# Side-chain replacements in a minibinder against a colicin D immunity protein domain

The target was a bacterial protein containing a colicin D immunity protein domain, and the starting design was a 90-residue helical minibinder.

Target sequence: MRPARSESMSNDVADYVGLIRAFTSGKISARRFEEQYMAMFKAATRHFPEPIYEILNDLFLDCDEYVADPDLRDEDDLDDQQLHERATQALTKLETGPTTN

Starting design: MTEEEYKELGRETIKEVYIYAEIIKNNVDKGILGAASGELFDLYYLMKRLYALGKYVSLEELKEVKKIYKAMKKRYLKKMKELRKKLKQQ

The predicted pose of the binder on its target:
């Protein structure tokens, strides 16, 4: 029973990497990144290998703590630069792999 | 869309925040954590809608909604830890 094949439907990790890269390279704002990342994470339909899921879940938690408005933000919230740092760390982990050496 | 319509949307969305907070509280306290986690996502999106309304919702109201969301998340996580500990003891 094969599902209908579409490159976009079967390549969920690549979709995350593409979104994270768009943010870390400056193509989209932190606000837009948070919005799109949270929507993608909520809609996720595939089990990822545990190391990949841990990376994506950690970034999800970072997005959850992000507050764009400095007047609304408190010391427990992330600002734009902190979210950028977290996304950069996630991208590095996804691109180099989580294992050995 | 008029200024008054945006303010009314803000007021209605705040009412939904309080309704969802009560529902989450009840489900968490009963240990119905699957439903509560979905409702926490719904509450997150209500909060973000209010953030997007900007000047049509007061900063004080936005801070209160953020506080409510964080409190419900904390209640959920505390209950989750509680139930996991009970299962280990069995």
């Amino acid at each position: 029973m094969r599902p209908a094949r579409s490159e976009s439907m079967s390549n969920d990790v690549a979709d995350y990497v593409g979104l994270i890269r768009a943010f870390t390279s400056g193509k989209i704002s932190a606000r837009r990144f948070e919005e799109q990342y949270m929507a993608m994470f909520k809609a996720a339909t595939r089990h990822f290998p545990e190391p990949i899921y841990e990376i994506l879940n950690d970034l999800f938690l970072d997005c959850d703590e992000y507050v764009a408005d400095p007047d609304l933000r408190d010391e427990d919230d992330l600002d734009d630069q902190q979210l950028h740092e977290r996304a950069t760390q996630a991208l590095t982990k996804l691109e180099t792999g989580p294992t050995t050496n | 869309m008029t200024e008054e319509e945006y303010k009314e949307l803000g007021r209605e969305t705040i009412k939904e925040v309080y309704i969802y907070a009560e529902i989450i509280k009840n489900n968490v306290d009963k240990g119905i954590l699957g439903a509560a986690s979905g409702e926490l996502f719904d509450l997150y999106y209500l909060m973000k809608r209010l953030y997007a309304l900007g000047k049509y919702v007061s900063l004080e109201e936005l801070k209160e909604v953020k506080k409510i969301y964080k409190a419900m998340k904390k209640r959920y996580l505390k209950k989750m830890k509680e139930l996991r500990k009970k299962l280990k003891q069995q």

The site on the target had a helical part, where nonpolar M38, F41, F60 and L61 lay among charged E34, K42, D64 and E65, and a loop, where L72 lay among acidic D71, D74, D76 and D77. The binder's second helix mainly faced the helical part, while its third ran past the loop to target D64 and E65. No binding was measured, and all structures and outcomes described here are computational predictions.

## F41E

Binder F41, in helix 2, rested against target K42 and F60. The F41E variant was predicted to leave the binder far less able to bind the target. Glutamate still reached K42 but lost F60, suggesting that a charge complementary to the lysine could not substitute for nonpolar packing. The starting design remained the running best.

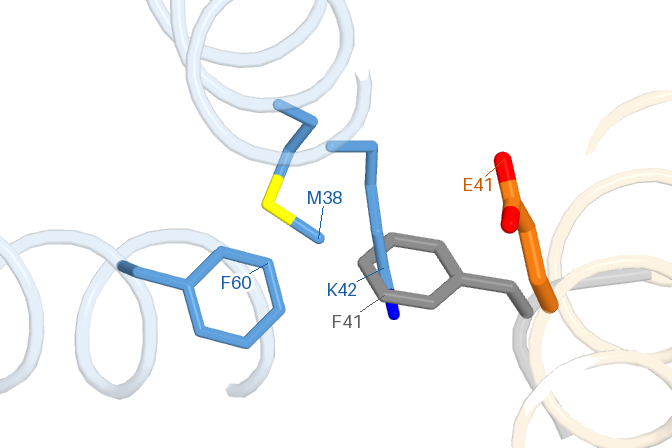
F41E is shown with the old side chain in gray, the new one in orange, and target M38, K42 and F60 in blue. Throughout, dashed lines are the polar contacts of just the one model drawn; only those that persist from model to model count as bonds in the text.

## Y45V + K66N

Binder Y45, in helix 2, grazed target M38, A39 and K42. Binder K66, in helix 3, hydrogen-bonded to the backbone of target L72 and formed salt bridges with D74 and D77. With both replaced, predicted binding moved sharply downward, and the variant was set aside. No reliable bound arrangement emerged. Short, neutral asparagine probably could not hold the acidic loop, although the loss of the tyrosine may also have mattered.

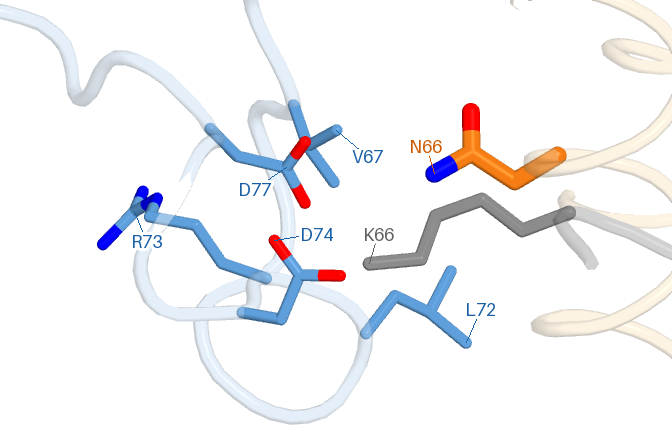
K66N is shown with target V67, L72, R73, D74 and D77.

## K70H

Binder K70, a turn beyond K66, also paired with target D74 and D77. Modelled binding after K70H deteriorated greatly, so the lysine stayed. The variant could not be placed on the target with confidence. Histidine is shorter than lysine and mostly uncharged at neutral pH, which probably made it a poor partner for these carboxylates.

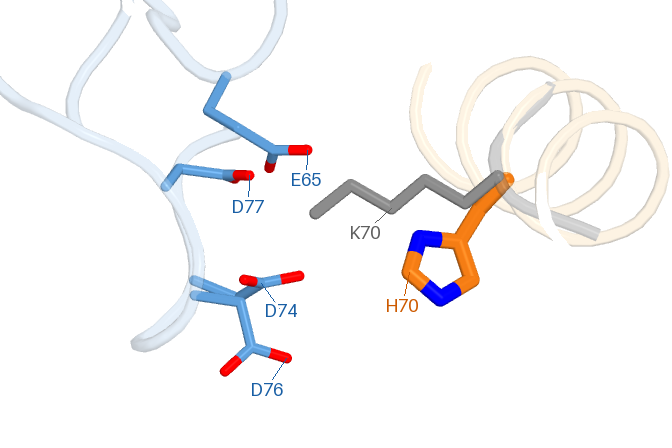
K70H is laid onto the earlier design's pose beside target E65, D74, D76 and D77.

## K73L

Farther along helix 3, binder K73 formed salt bridges with target D64 and E65. The K73L variant was dropped, as it was expected to bind worse. Leucine lay against D64 but could not pair with either acid, and contact alone apparently did not repay the lost attraction.

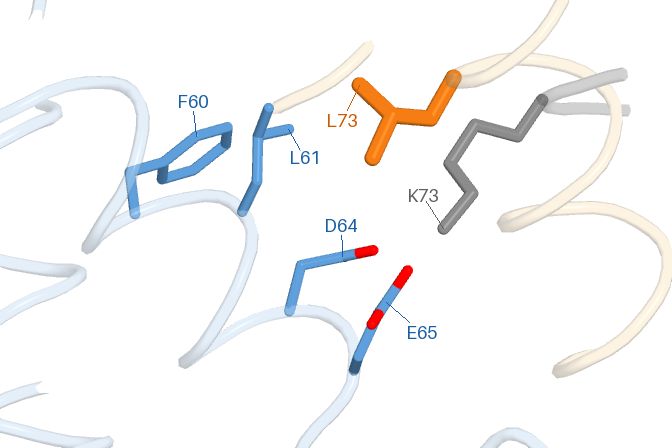
K73L is shown with target F60, L61, D64 and E65.

## K66Y + K73N

Binder K66 held the target loop at L72, D74 and D77, while binder K73 engaged target D64 and E65. The K66Y + K73N variant was predicted to be much less able to bind and was discarded. Its position on the target was uncertain. Removing positive charge opposite an acidic surface was a plausible cause, but the share of each replacement could not be separated.

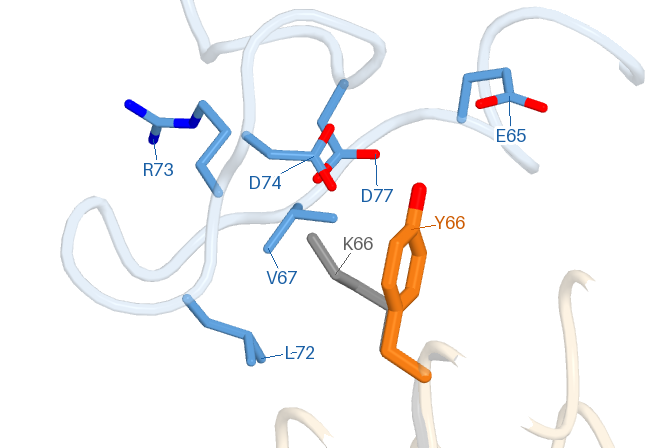
K66Y is laid onto the earlier design's pose beside target E65, V67, L72, R73, D74 and D77.

## Y69H + K70R

In helix 3, binder Y69 leaned on target D64 and hydrogen-bonded to it, and its neighbor K70 paired with target D74 and D77. After Y69H + K70R, predicted binding showed no clear movement either way, and neither replacement was kept.

The binder shifted on the target. H69 retained a hydrogen bond to D64, and R70 bridged to target D76 as well as D74 and D77. Binder F41 now met target F41, binder Y44 met target D64, and binder Y76 hydrogen-bonded to target N57. However, binder L59 left target L72, and binder K73 lost its bridge to target E65. These gains and losses may have cancelled.

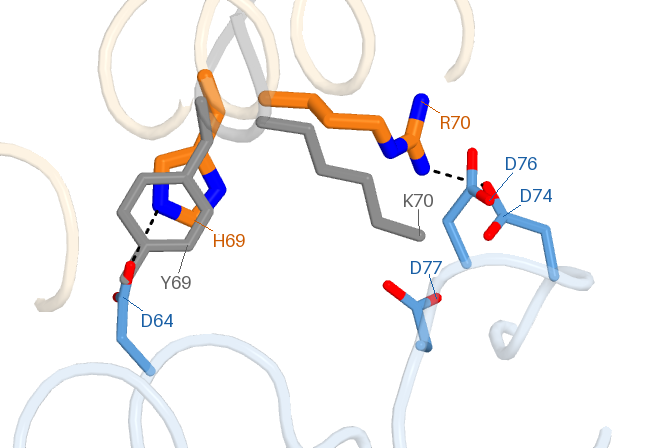
K70R and Y69H are shown with target D64, D74, D76 and D77, with the old binder laid onto the new pose.

## K48N

Binder K48, in helix 2, formed a salt bridge with target E34 and a hydrogen bond to the backbone of target Y66. Computed binding after K48N deteriorated severely, leaving the running best unchanged. No dependable complex was obtained. Asparagine can donate hydrogen bonds, but it lacks the charge and reach that this position probably required.

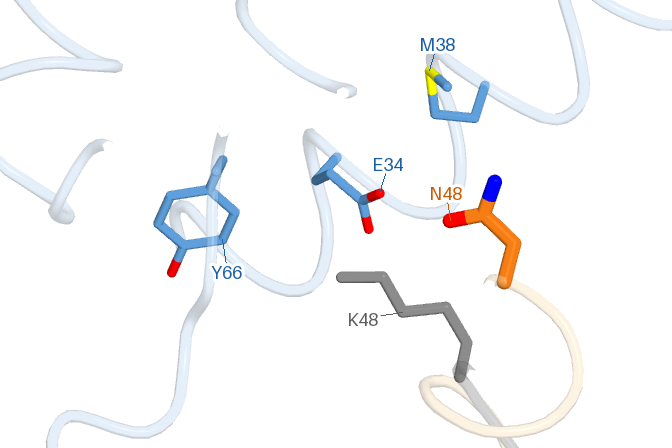
K48N is shown with target E34, M38 and Y66.

## Y6R + S37Y

Neither binder Y6, in helix 1, nor S37, in helix 2, touched the target consistently. The Y6R + S37Y variant was a keeper: it was predicted to bind better and became the running best. R6 made no steady contact, Y37 brushed target F41, and binder K73 settled against target D64. The larger ring at position 37 may have extended the interface, but its contact was light and neither replacement was tested alone.

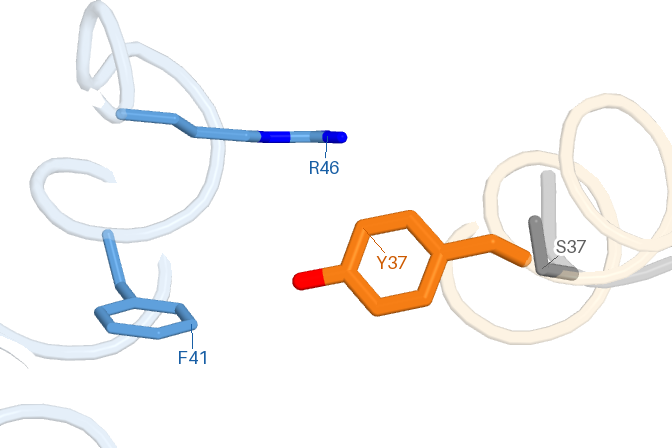
S37Y is shown with target F41 and R46.

## K66L

In the new running best, binder K66 still bonded to the backbone of target L72 and paired with D74 and D77. With K66L, the direction of predicted binding was downward, and lysine was retained. Leucine packed against L72 but made none of the polar interactions, which suggested that the loop needed lysine's charged tip.

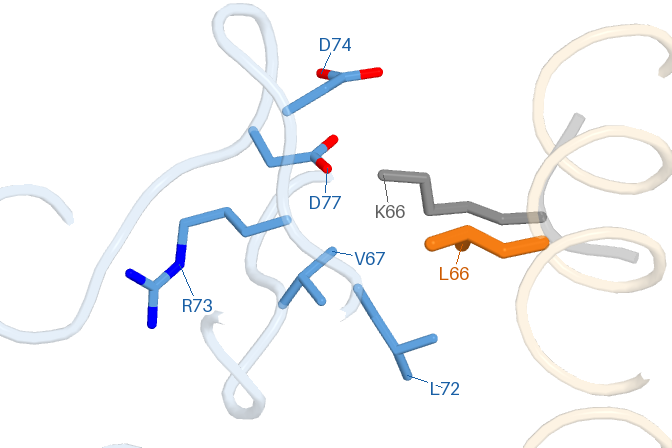
K66L is shown with target V67, L72, R73, D74 and D77.

## Y69H

Binder Y69 offered target D64 both packing and a hydrogen bond. Modelled binding after Y69H alone deteriorated, so the tyrosine stayed. Histidine scarcely reached D64, probably because it is shorter, although binder K66 gained packing against target L72. Its earlier tolerance alongside K70R may have depended on that arginine or on the shifted pose, though the parent designs also differed.

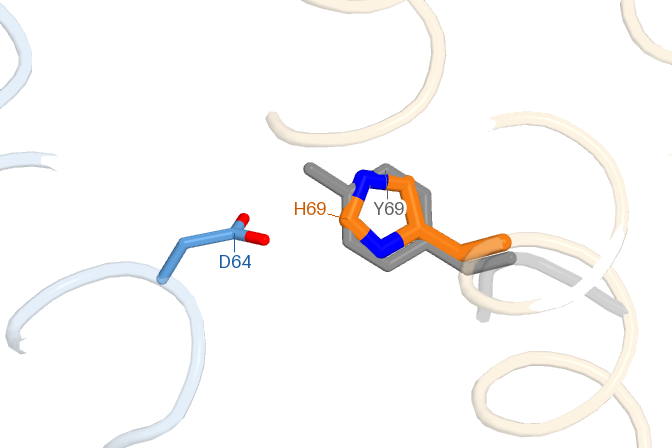
Y69H is shown with target D64.

## R6Y + Y18A

Binder R6 and Y18 both lay in helix 1, without lasting target contacts. The R6Y + Y18A variant brought neither gain nor loss in predicted binding and was not adopted. The new residues likewise did not engage the target. Since position 6 reverted without evident cost, S37Y was the likelier source of the earlier gain, although Y18A kept this from being a clean test.

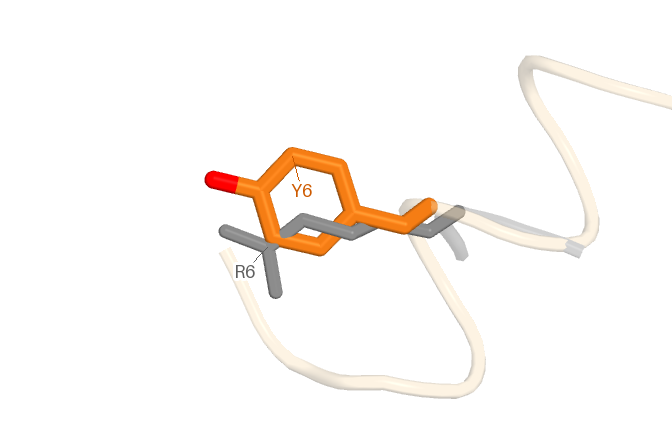
R6Y is shown with no target residue near enough to be drawn.

## F41P + K66Y

Binder F41 lay against target K42 and F60, and binder K66 engaged target L72, D74 and D77. The F41P + K66Y variant was expected to leave the binder far less able to bind and was rejected. The prediction gave no trustworthy placement. Proline may have distorted helix 2 while tyrosine removed a charge from helix 3, and either could have been damaging.

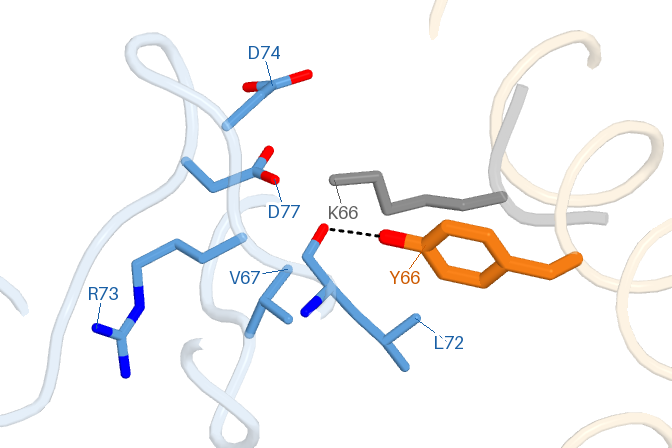
K66Y is shown with target V67, L72, R73, D74 and D77.

## Y37V + D42E

In helix 2, binder Y37 brushed target F41. Binder D42, originally salt-bridged to target K42, by now only grazed it. With Y37V + D42E, computed binding went down, and the running best stood. E42 formed a salt bridge with K42, whereas V37 had no consistent contact. Loss of the ring may have outweighed the new bridge, though a cost from glutamate itself could not be excluded.

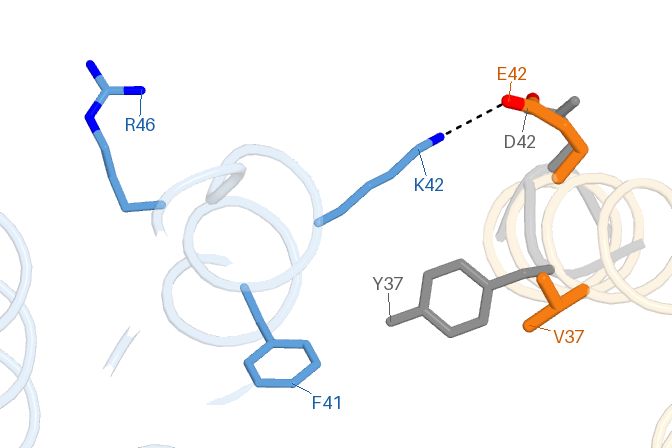
D42E and Y37V are shown with target F41, K42 and R46.

## L77Y

Binder L77 sat in helix 3, a turn beyond K73, and made no stable contact with the target. Predicted binding after L77Y improved, and the variant became the running best. Tyrosine lightly touched target F60 and L61. Its longer side chain may have covered the edge of this nonpolar patch, although such faint contacts explained the gain only in part.

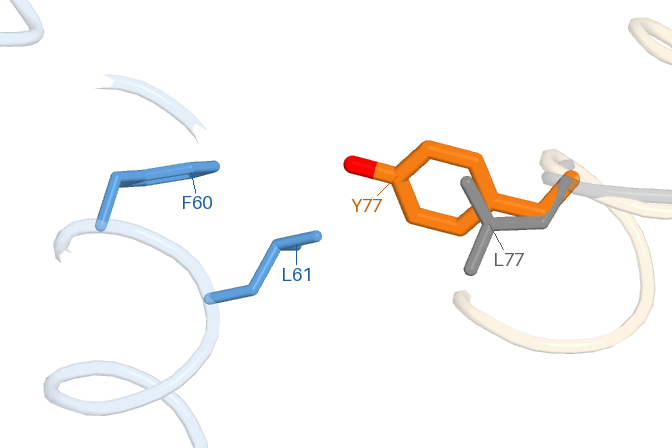
L77Y is shown with target F60 and L61.

## F41W

Binder F41 still rested on target K42 and F60. The F41W variant was kept as the running best, with better predicted binding. Tryptophan preserved those contacts and also reached target M38. Its broader ring probably covered more of the surface formed by methionine, phenylalanine and the hydrocarbon stem of lysine, a reading consistent with the poor result for glutamate here.

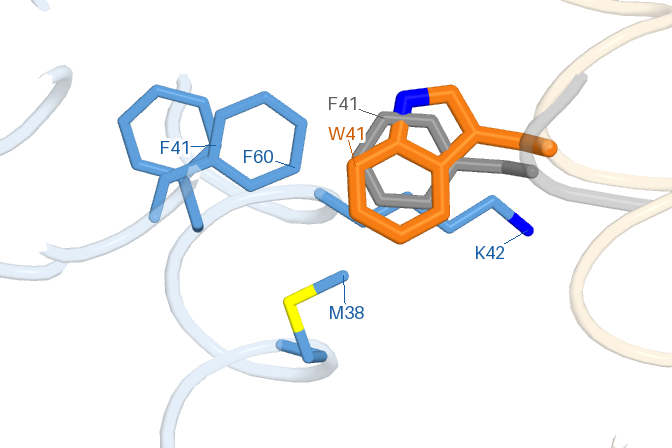
F41W is shown with target M38, F41, K42 and F60.

## W41S + K66Q

Binder W41 covered target M38, K42 and F60, while binder K66 held target L72, D74 and D77. The W41S + K66Q variant was predicted to be less able to bind and was not carried forward.

S41 touched and hydrogen-bonded to target K42 but lost M38 and F60. Q66 lay against target L72 and kept the backbone hydrogen bond, without the salt bridges. Binder K63 also lost target L72, and binder K70 lost a bridge to target E65. Hydrogen bonds apparently could not make up for the combined loss of aromatic surface and charge.

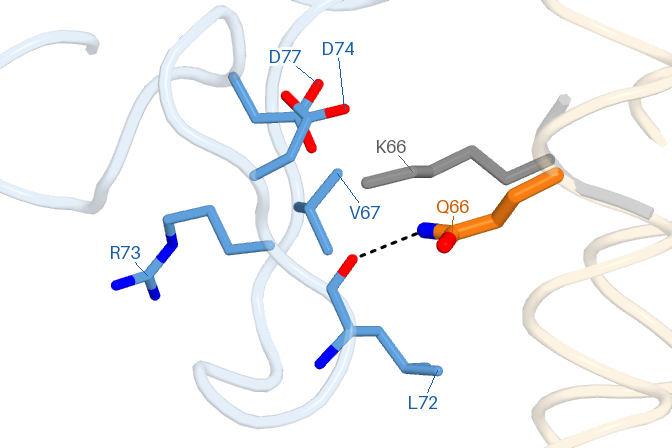
K66Q is shown with target V67, L72, R73, D74 and D77.

## K63H

Binder K63, in helix 3, leaned against target L72. Expected binding after K63H remained comparable, and the running best was unchanged. Histidine kept that contact and added a hydrogen bond to the backbone of target D71, without evident benefit. Unlike binder K70, this lysine had no salt bridge to lose, which may explain why histidine was tolerated.

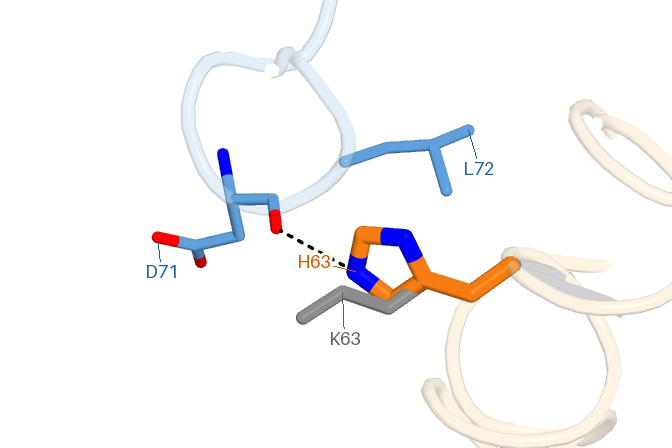
K63H is shown with target D71 and L72.

## Y6R + S37Y + F41W + L77Y

The best design overall carried these four replacements. It was predicted to bind far better than the starting design, and its interface was modelled with confidence.

Final design: MTEEERKELGRETIKEVYIYAEIIKNNVDKGILGAAYGELWDLYYLMKRLYALGKYVSLEELKEVKKIYKAMKKRYYKKMKELRKKLKQQ

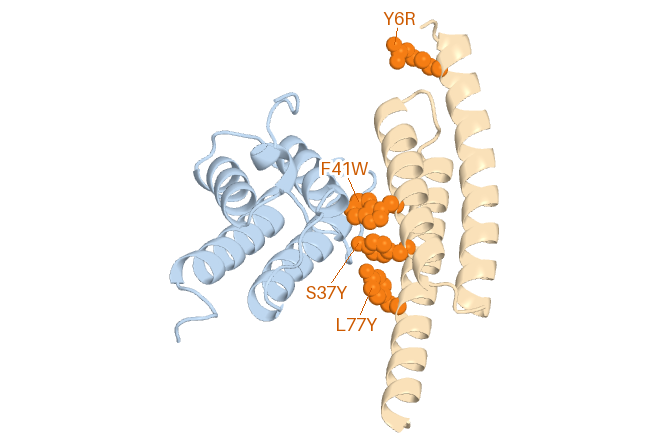
The final complex is shown with the target in pale blue, the binder in pale orange, and side chains that differ from the start as orange spheres.

Against this target, the predictions favored long, positively charged side chains opposite the acids. In the final design, binder K48 paired with target E34, K66 with target D74 and D77, K70 with target E65 and D77, and K73 with target D64 and E65. Binder Y44 and Y69 hydrogen-bonded to target E34 and D64, respectively. Binder Y51, L59, L62 and K63 surrounded target L72, although only position 63 of that group was varied.

The predictions also favored large aromatic side chains toward the target's helical patch: tryptophan at binder position 41 over target M38, K42 and F60, tyrosine at 77 near target F60 and L61, and probably tyrosine at 37 near target F41. They argued against neutral residues at binder positions 48, 66, 70 and 73, histidine alone at 69, and glutamate at 41. Serine and proline at 41 were also disfavored, though each was seen only in combination with another replacement.